# Mutating a nanobody against a DUF6508 domain

The target was a DUF6508 domain-containing protein from Bacillota.

Target sequence: MPYVNYGREAITFEKAVYKFVDEHPEYDMKNYGEILEKVGIEWGINSMESAIVDDLDARTVLALLIGAIRADRFCEGALLGFMKSGAIQRWLVRLKELDL

Starting nanobody, numbered sequentially along the chain: QVQLVESGGGLVQAGGSLRLSCGASGTTLIVNGFGWYRQASGKQRELVASINSRGSTEYADSVKGRFTISRDNAKNTVYLQMNSLKPEDTAVYYCKAFLLENNNFLEYWGQGTQVTVSS

Co-folded model of the target and the binder:
Amino acid sequence: MPYVNYGREAITFEKAVYKFVDEHPEYDMKNYGEILEKVGIEWGINSMESAIVDDLDARTVLALLIGAIRADRFCEGALLGFMKSGAIQRWLVRLKELDL
Amino acid sequence: QVQLVESGGGLVQAGGSLRLSCGASGTTLIVNGFGWYRQASGKQRELVASINSRGSTEYADSVKGRFTISRDNAKNTVYLQMNSLKPEDTAVYYCKAFLLENNNFLEYWGQGTQVTVSS
Repeated sequence: MPYVNYGREAITFEKAVYKFVDEHPEYDMKNYGEILEKVGIEWGINSMESAIVDDLDARTVLALLIGAIRADRFCEGALLGFMKSGAIQRWLVRLKELDL
Repeated sequence: QVQLVESGGGLVQAGGSLRLSCGASGTTLIVNGFGWYRQASGKQRELVASINSRGSTEYADSVKGRFTISRDNAKNTVYLQMNSLKPEDTAVYYCKAFLLENNNFLEYWGQGTQVTVSS
């Protein structure tokens, strides 16, 4: 992940994810909470940071990204926390493995 | 446990104003964030405005410049000032509270209050 300014980088990242999701409604990201629940991931800091993504499909990894972004809307710093812990990078690496 | 009570809805003519309030009870914690959502008959619920713990706000494009969200942390209360109302703003308006509790993200919803804007 390139480092510039986490605040500026986070805004650019959020816009790119939302644009992708808007262009691909087949992933059904309005239901990100249910998608995570089905694989046993709670919407929360510890569960999402500890999630093993090696066997997760693209839809579920996107749900992790959307879950982090949605939480940041109300809890400022949540997305930055997932970035600093390395969770966002792990999720993006997995999406790249899945050709996204 | 956490309960949200909306008030301030009603019938108003186009061009008029209403102010919605939503108080959170059942917690001693300051709510991390609030949102106002609305659902018109036959449509999906949509975000209207949100405010985080630092007071930063977001608005749907359709309400920018007309609606203002604000909060009173001492009262754990969020407000939505709705000016220059249009018939298209007719909907049930829902308050949402967001809390981070024991590292889990939790959302609580109010019962909704009807806003009807007549031409």

All structures and binding effects here were predicted by computer, not measured in a lab.

## Round 1

Arginine 54 to tyrosine, lysine 96 to serine, asparagine 104 to glycine and glutamate 107 to aspartate gave a large predicted binding loss against the reference (the best design so far, initially the starting nanobody). The binder's Arg54 had formed a salt bridge with target Glu76, while its Lys96 and Glu107 had rested on target Phe74 and Trp43, respectively. The variant could not be placed reliably, and no single mutation could be blamed.

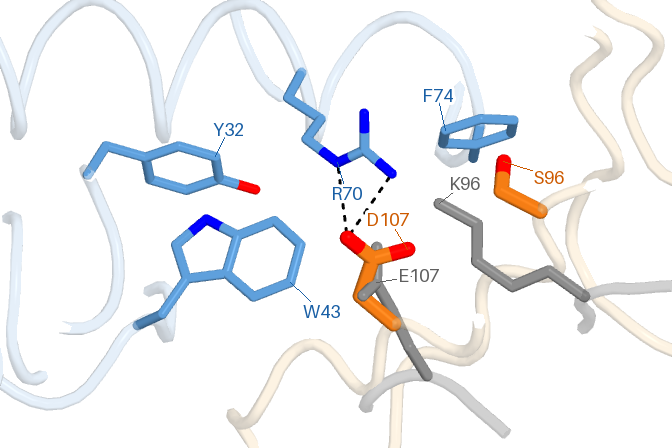
Asp107 and Ser96 with target Trp43, Arg70 and Phe74; old side chains are gray, new ones orange and target residues blue. Here and below, any dashes link polar atoms that lie close in one sampled model; only those that persist from model to model count as bonds in the text.

## Round 2

With glutamate 58 to tryptophan, expected binding was on par with the reference, which stayed. This CDR2 position lost its salt bridge to target Arg73, and the tryptophan found no lasting contact. The bridge therefore seemed dispensable in this design.

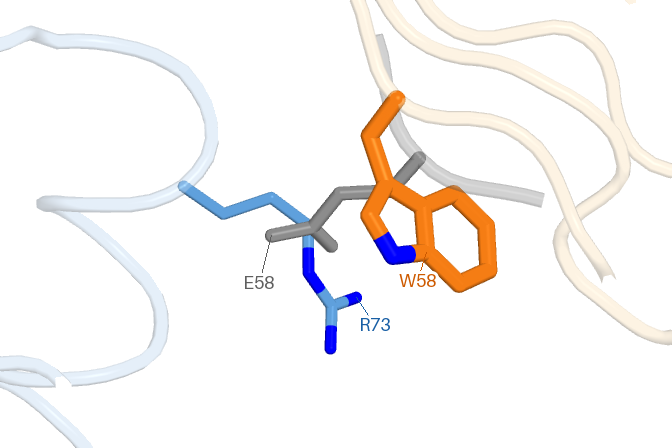
Glutamate 58 to tryptophan, with target Arg73.

## Round 3

Computationally, the binder carrying glycine 33 to isoleucine, serine 50 to aspartate, serine 53 to glycine and glutamate 58 to serine bound far worse than the reference. The first three positions had lain against or near target Phe74, and no credible complex emerged. Bulk or charge beside that ring may have hurt.

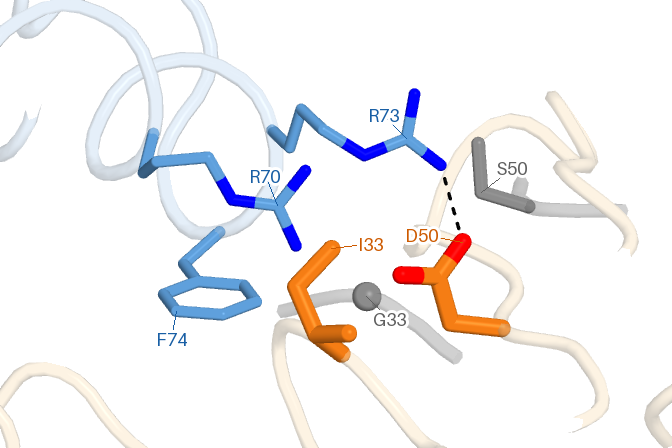
Asp50 and Ile33 with target Arg70, Arg73 and Phe74.

## Round 4

Owing to lysine 96 to tyrosine, the predicted complex strengthened greatly, and this variant became the reference. In CDR3, Tyr96 kept the lysine's contact with target Phe74, and also leaned against and hydrogen-bonded to target Arg70. That arginine gained a hydrogen bond from binder Tyr37 and a salt bridge with binder Glu107. Replacing a positive charge near Arg70 with a polar aromatic plausibly let this network form.

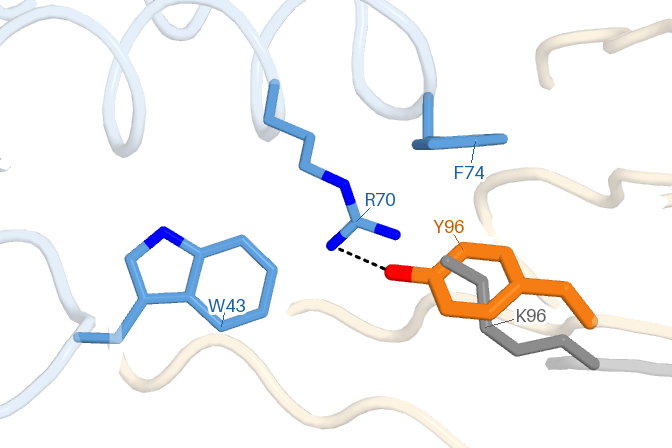
Lysine 96 to tyrosine, with target Trp43, Arg70 and Phe74.

## Round 5

For phenylalanine 105 to aspartate, the result was a large loss in predicted binding, with no dependable pose. The binder's Phe105 had nestled among target Trp43, Gly44, Ile45, Ala71 and Phe82, with a backbone hydrogen bond to Trp43. A short, charged side chain was presumably a poor fit for that greasy pocket.

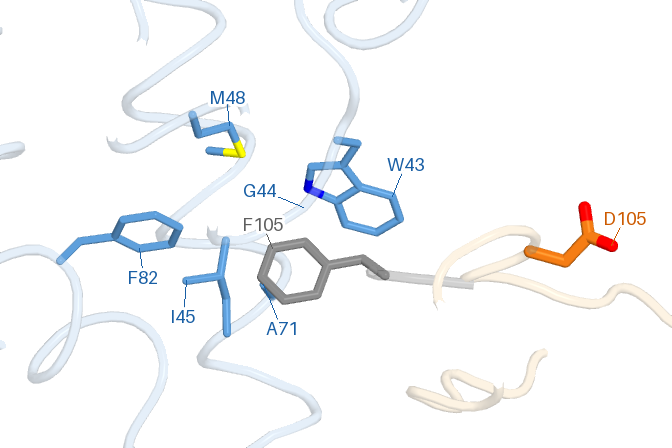
Phenylalanine 105 to aspartate, laid onto the earlier pose, with target Trp43, Ile45, Ala71 and Phe82.

## Round 6

With arginine 54 to asparagine, tyrosine 96 to leucine, leucine 100 to serine and asparagine 103 to isoleucine, expected binding was much weaker than the reference's. Binder Leu96 still met target Phe74 but lost Arg70, and binder Ser100 gave up target Ile45 and only grazed Cys75. At binder position 54, a hydrogen bond replaced the salt bridge to target Glu76, while binder Ile103 kept its backbone bond to Ile45. Losing Arg70 was a likely contributor, though not an isolated one.

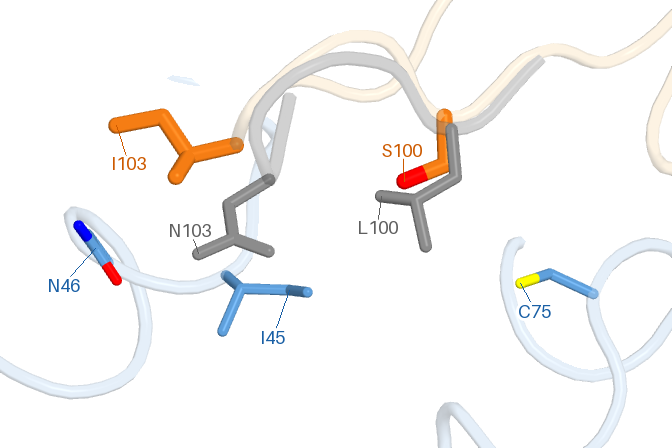
Ile103 and Ser100 with target Ile45, Asn46 and Cys75.

## Round 7

Computationally, the binder carrying tyrosine 96 to lysine and phenylalanine 98 to tyrosine compared very unfavorably with the reference. Target Arg70 lost its hydrogen bonds to binder positions 96 and 37. Binder Tyr98 retained target Trp43 and Phe74 but not Ala71 or Cys75. Undoing round 4 could have explained much of the drop.

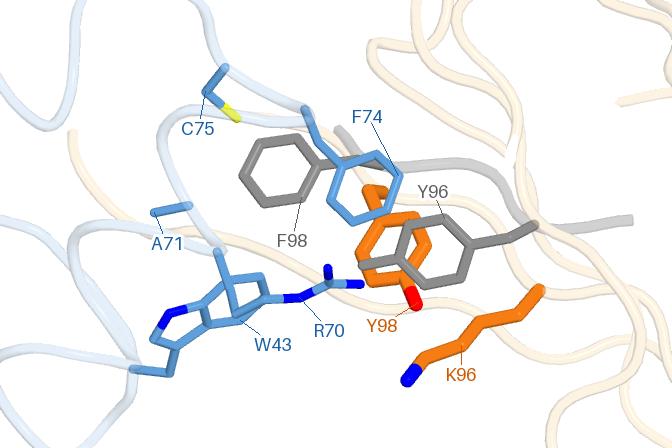
Tyr98 and Lys96 with target Trp43, Arg70, Ala71, Phe74 and Cys75.

## Round 8

With leucine 100 to isoleucine and phenylalanine 105 to leucine, the modelled complex weakened sharply and had no reliable arrangement. Binder Leu100 had touched target Ile45 and Cys75. Both replacements were hydrophobic, but leucine may have underfilled the pocket occupied by binder Phe105.

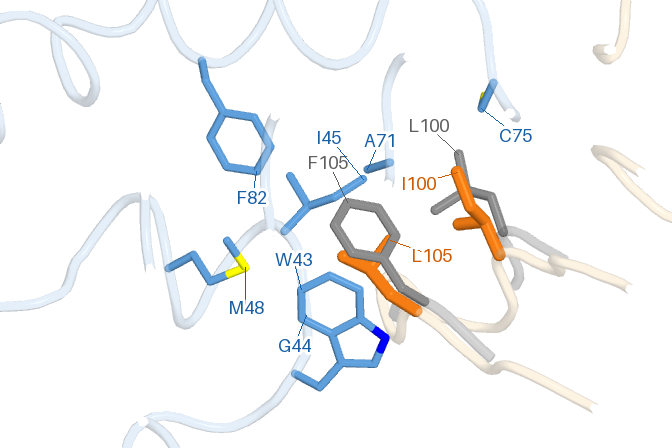
Leu105 and Ile100 with target Trp43, Ile45, Cys75 and Phe82.

## Round 9

Glycine 33 to isoleucine alone gave a large predicted binding loss against the reference and left the pose uncertain. This CDR1 glycine had only brushed target Phe74, so its value probably lay in leaving room. The same mutation may have contributed to the round 3 result.

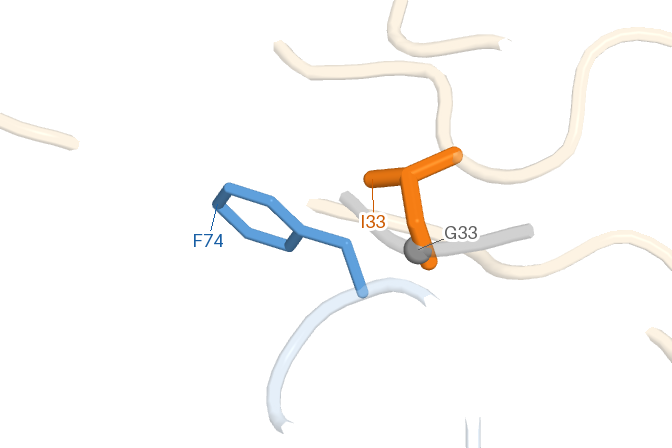
Glycine 33 to isoleucine, with target Phe74.

## Round 10

For serine 50 to leucine, expected binding matched the reference, which was retained. Like the serine, binder Leu50 lay against target Arg73 and Phe74. Binder Ser53 gained hydrogen bonds to the backbone of target Phe74 and Glu76, while binder Leu47 lost contact with Arg73. These shifts may have offset each other.

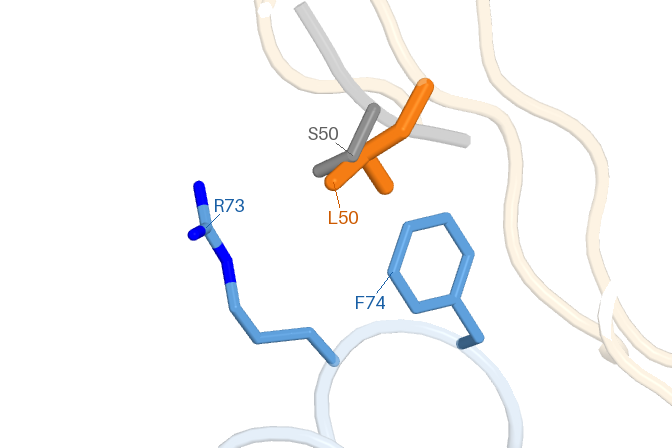
Serine 50 to leucine, with target Arg73 and Phe74.

## Round 11

Computationally, the binder carrying only phenylalanine 98 to tyrosine bound far worse than the reference, with no trustworthy placement. The binder's Phe98 had sat among target Trp43, Ala71, Phe74 and Cys75. That largely nonpolar patch apparently lacked space or a partner for the added hydroxyl.

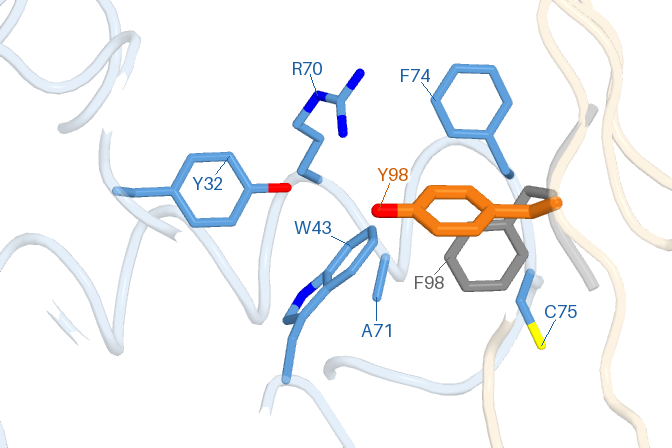
Phenylalanine 98 to tyrosine, laid onto the earlier pose, with target Trp43, Ala71, Phe74 and Cys75.

## Round 12

Owing to arginine 54 to lysine, phenylalanine 98 to threonine, leucine 100 to isoleucine and phenylalanine 105 to leucine, the predicted complex weakened severely. No convincing pose remained. Removing both CDR3 rings from around target Trp43 and Ala71 seemed the likeliest cause.

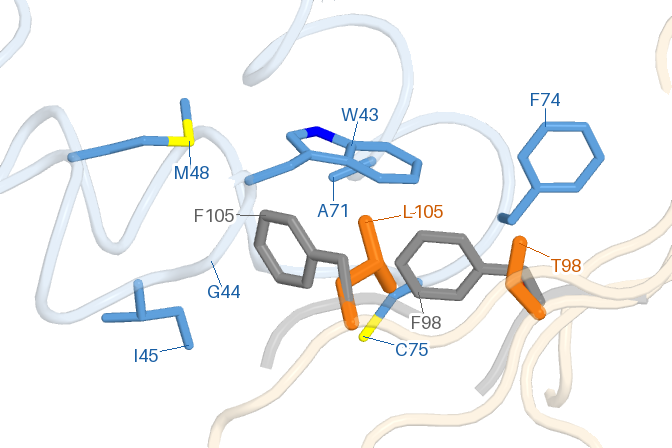
Leu105 and Thr98, laid onto the earlier pose, with target Trp43, Ala71 and Phe74.

## Round 13

Glutamate 58 to aspartate with asparagine 104 to leucine gave a gain in predicted binding, and the variant became the reference. Binder Asp58 preserved the salt bridge to target Arg73. Binder Asn104 had skimmed the target loop from Glu42 to Gly44, whereas Leu104 settled against Glu42, perhaps on its nonpolar stem. Either mutation could have been responsible.

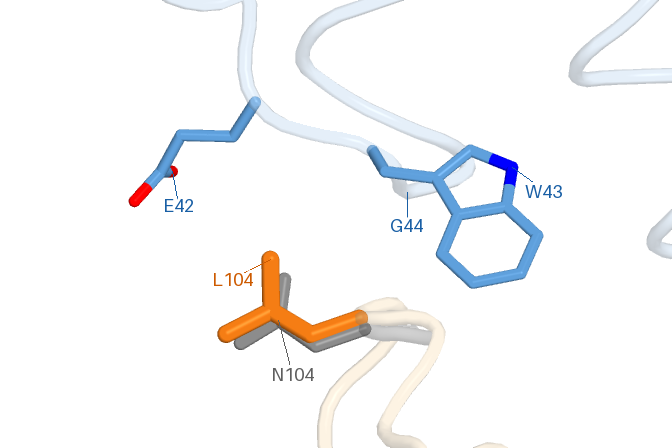
Asparagine 104 to leucine, with target Glu42, Trp43 and Gly44.

## Round 14

With threonine 28 to serine, asparagine 52 to alanine, leucine 100 to isoleucine and leucine 106 to tyrosine, expected binding was stronger, and this became the reference. Binder Ala52 touched target Glu76 as well as Phe74, and neighboring Ser53 gained hydrogen bonds to both, although binder Arg54 lost its salt bridge. The smaller alanine may have let CDR2 sit closer, but it was never tested alone.

Binder Ile100 kept target Cys75 but not Ile45, Tyr106 grazed target Trp43, and Ser28 made no lasting contact. Tolerance of Ile100 here pointed toward Leu105 as the problem in round 8.

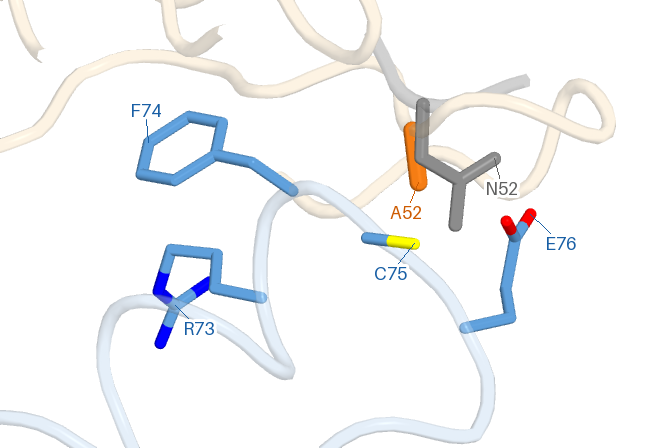
Asparagine 52 to alanine, with target Phe74, Cys75 and Glu76.

## Round 15

Computationally, the binder carrying serine 53 to arginine bound worse than the reference. Binder Ser53 had hydrogen-bonded to target Glu76 and the Phe74 backbone, whereas arginine made only glancing contact with Glu76. Binder Arg54 regained its salt bridge, but Asp58 lost its own and Gly55 lost a hydrogen bond to target Glu76. A close fit apparently mattered more than complementary charge.

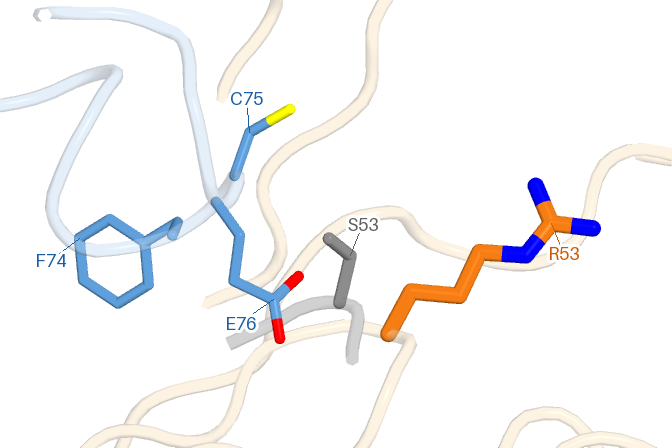
Serine 53 to arginine, with target Phe74, Cys75 and Glu76.

## Round 16

With phenylalanine 34 to methionine, glycine 35 to isoleucine, tyrosine 96 to alanine and phenylalanine 98 to proline, the modelled complex weakened drastically and its pose became unreliable. Binder positions 34 and 35 had only brushed target Phe74. Removing the Tyr96 and Phe98 rings probably cost more, since they had engaged target Arg70, Phe74 and Trp43.

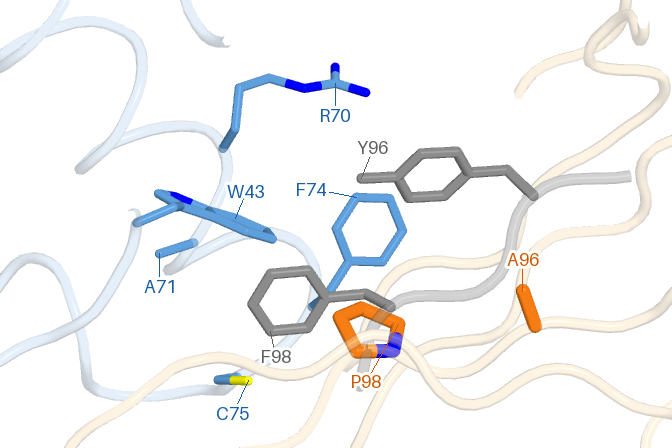
Pro98 and Ala96 with target Trp43, Arg70 and Phe74.

## What the predictions favored

The best design came from round 14 and carried the mutations from rounds 4, 13 and 14. It had a confidently modelled interface and far better predicted binding than the start.

Final sequence: QVQLVESGGGLVQAGGSLRLSCGASGTSLIVNGFGWYRQASGKQRELVASIASRGSTDYADSVKGRFTISRDNAKNTVYLQMNSLKPEDTAVYYCYAFLIENNLFYEYWGQGTQVTVSS

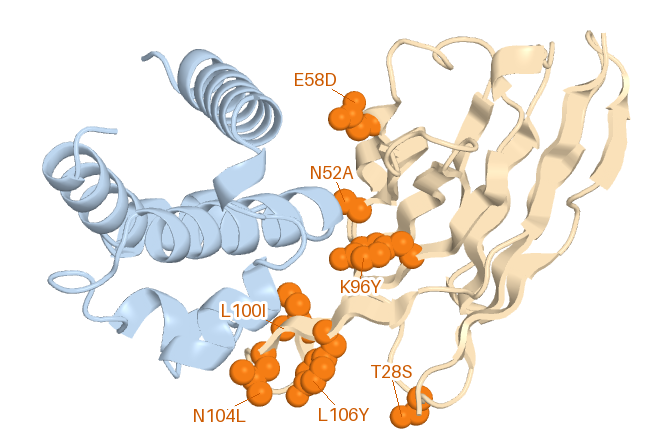
The final complex, with the target pale blue, the binder pale orange and changed side chains as orange spheres.

The predictions favored binder phenylalanines at 98 and 105 against the hydrophobic surface around target Trp43 and Ala71, with backbone bonds from binder 103 and 105 to target Ile45 and Trp43. The clearest single gain was binder Tyr96, which touched target Phe74 and joined binder Tyr37 and Glu107 around target Arg70.

In CDR2, they favored small residues, with Ser53, Gly55 and Ser56 hydrogen-bonding to target Glu76. Binder Ala52, Asp58 and Leu104 were supported only in combinations, while positions 50 and 58 tolerated larger side chains. The binder changes to avoid were bulk at 33, arginine at 53, lysine at 96, a hydroxyl on the ring at 98, and aspartate or probably leucine at 105.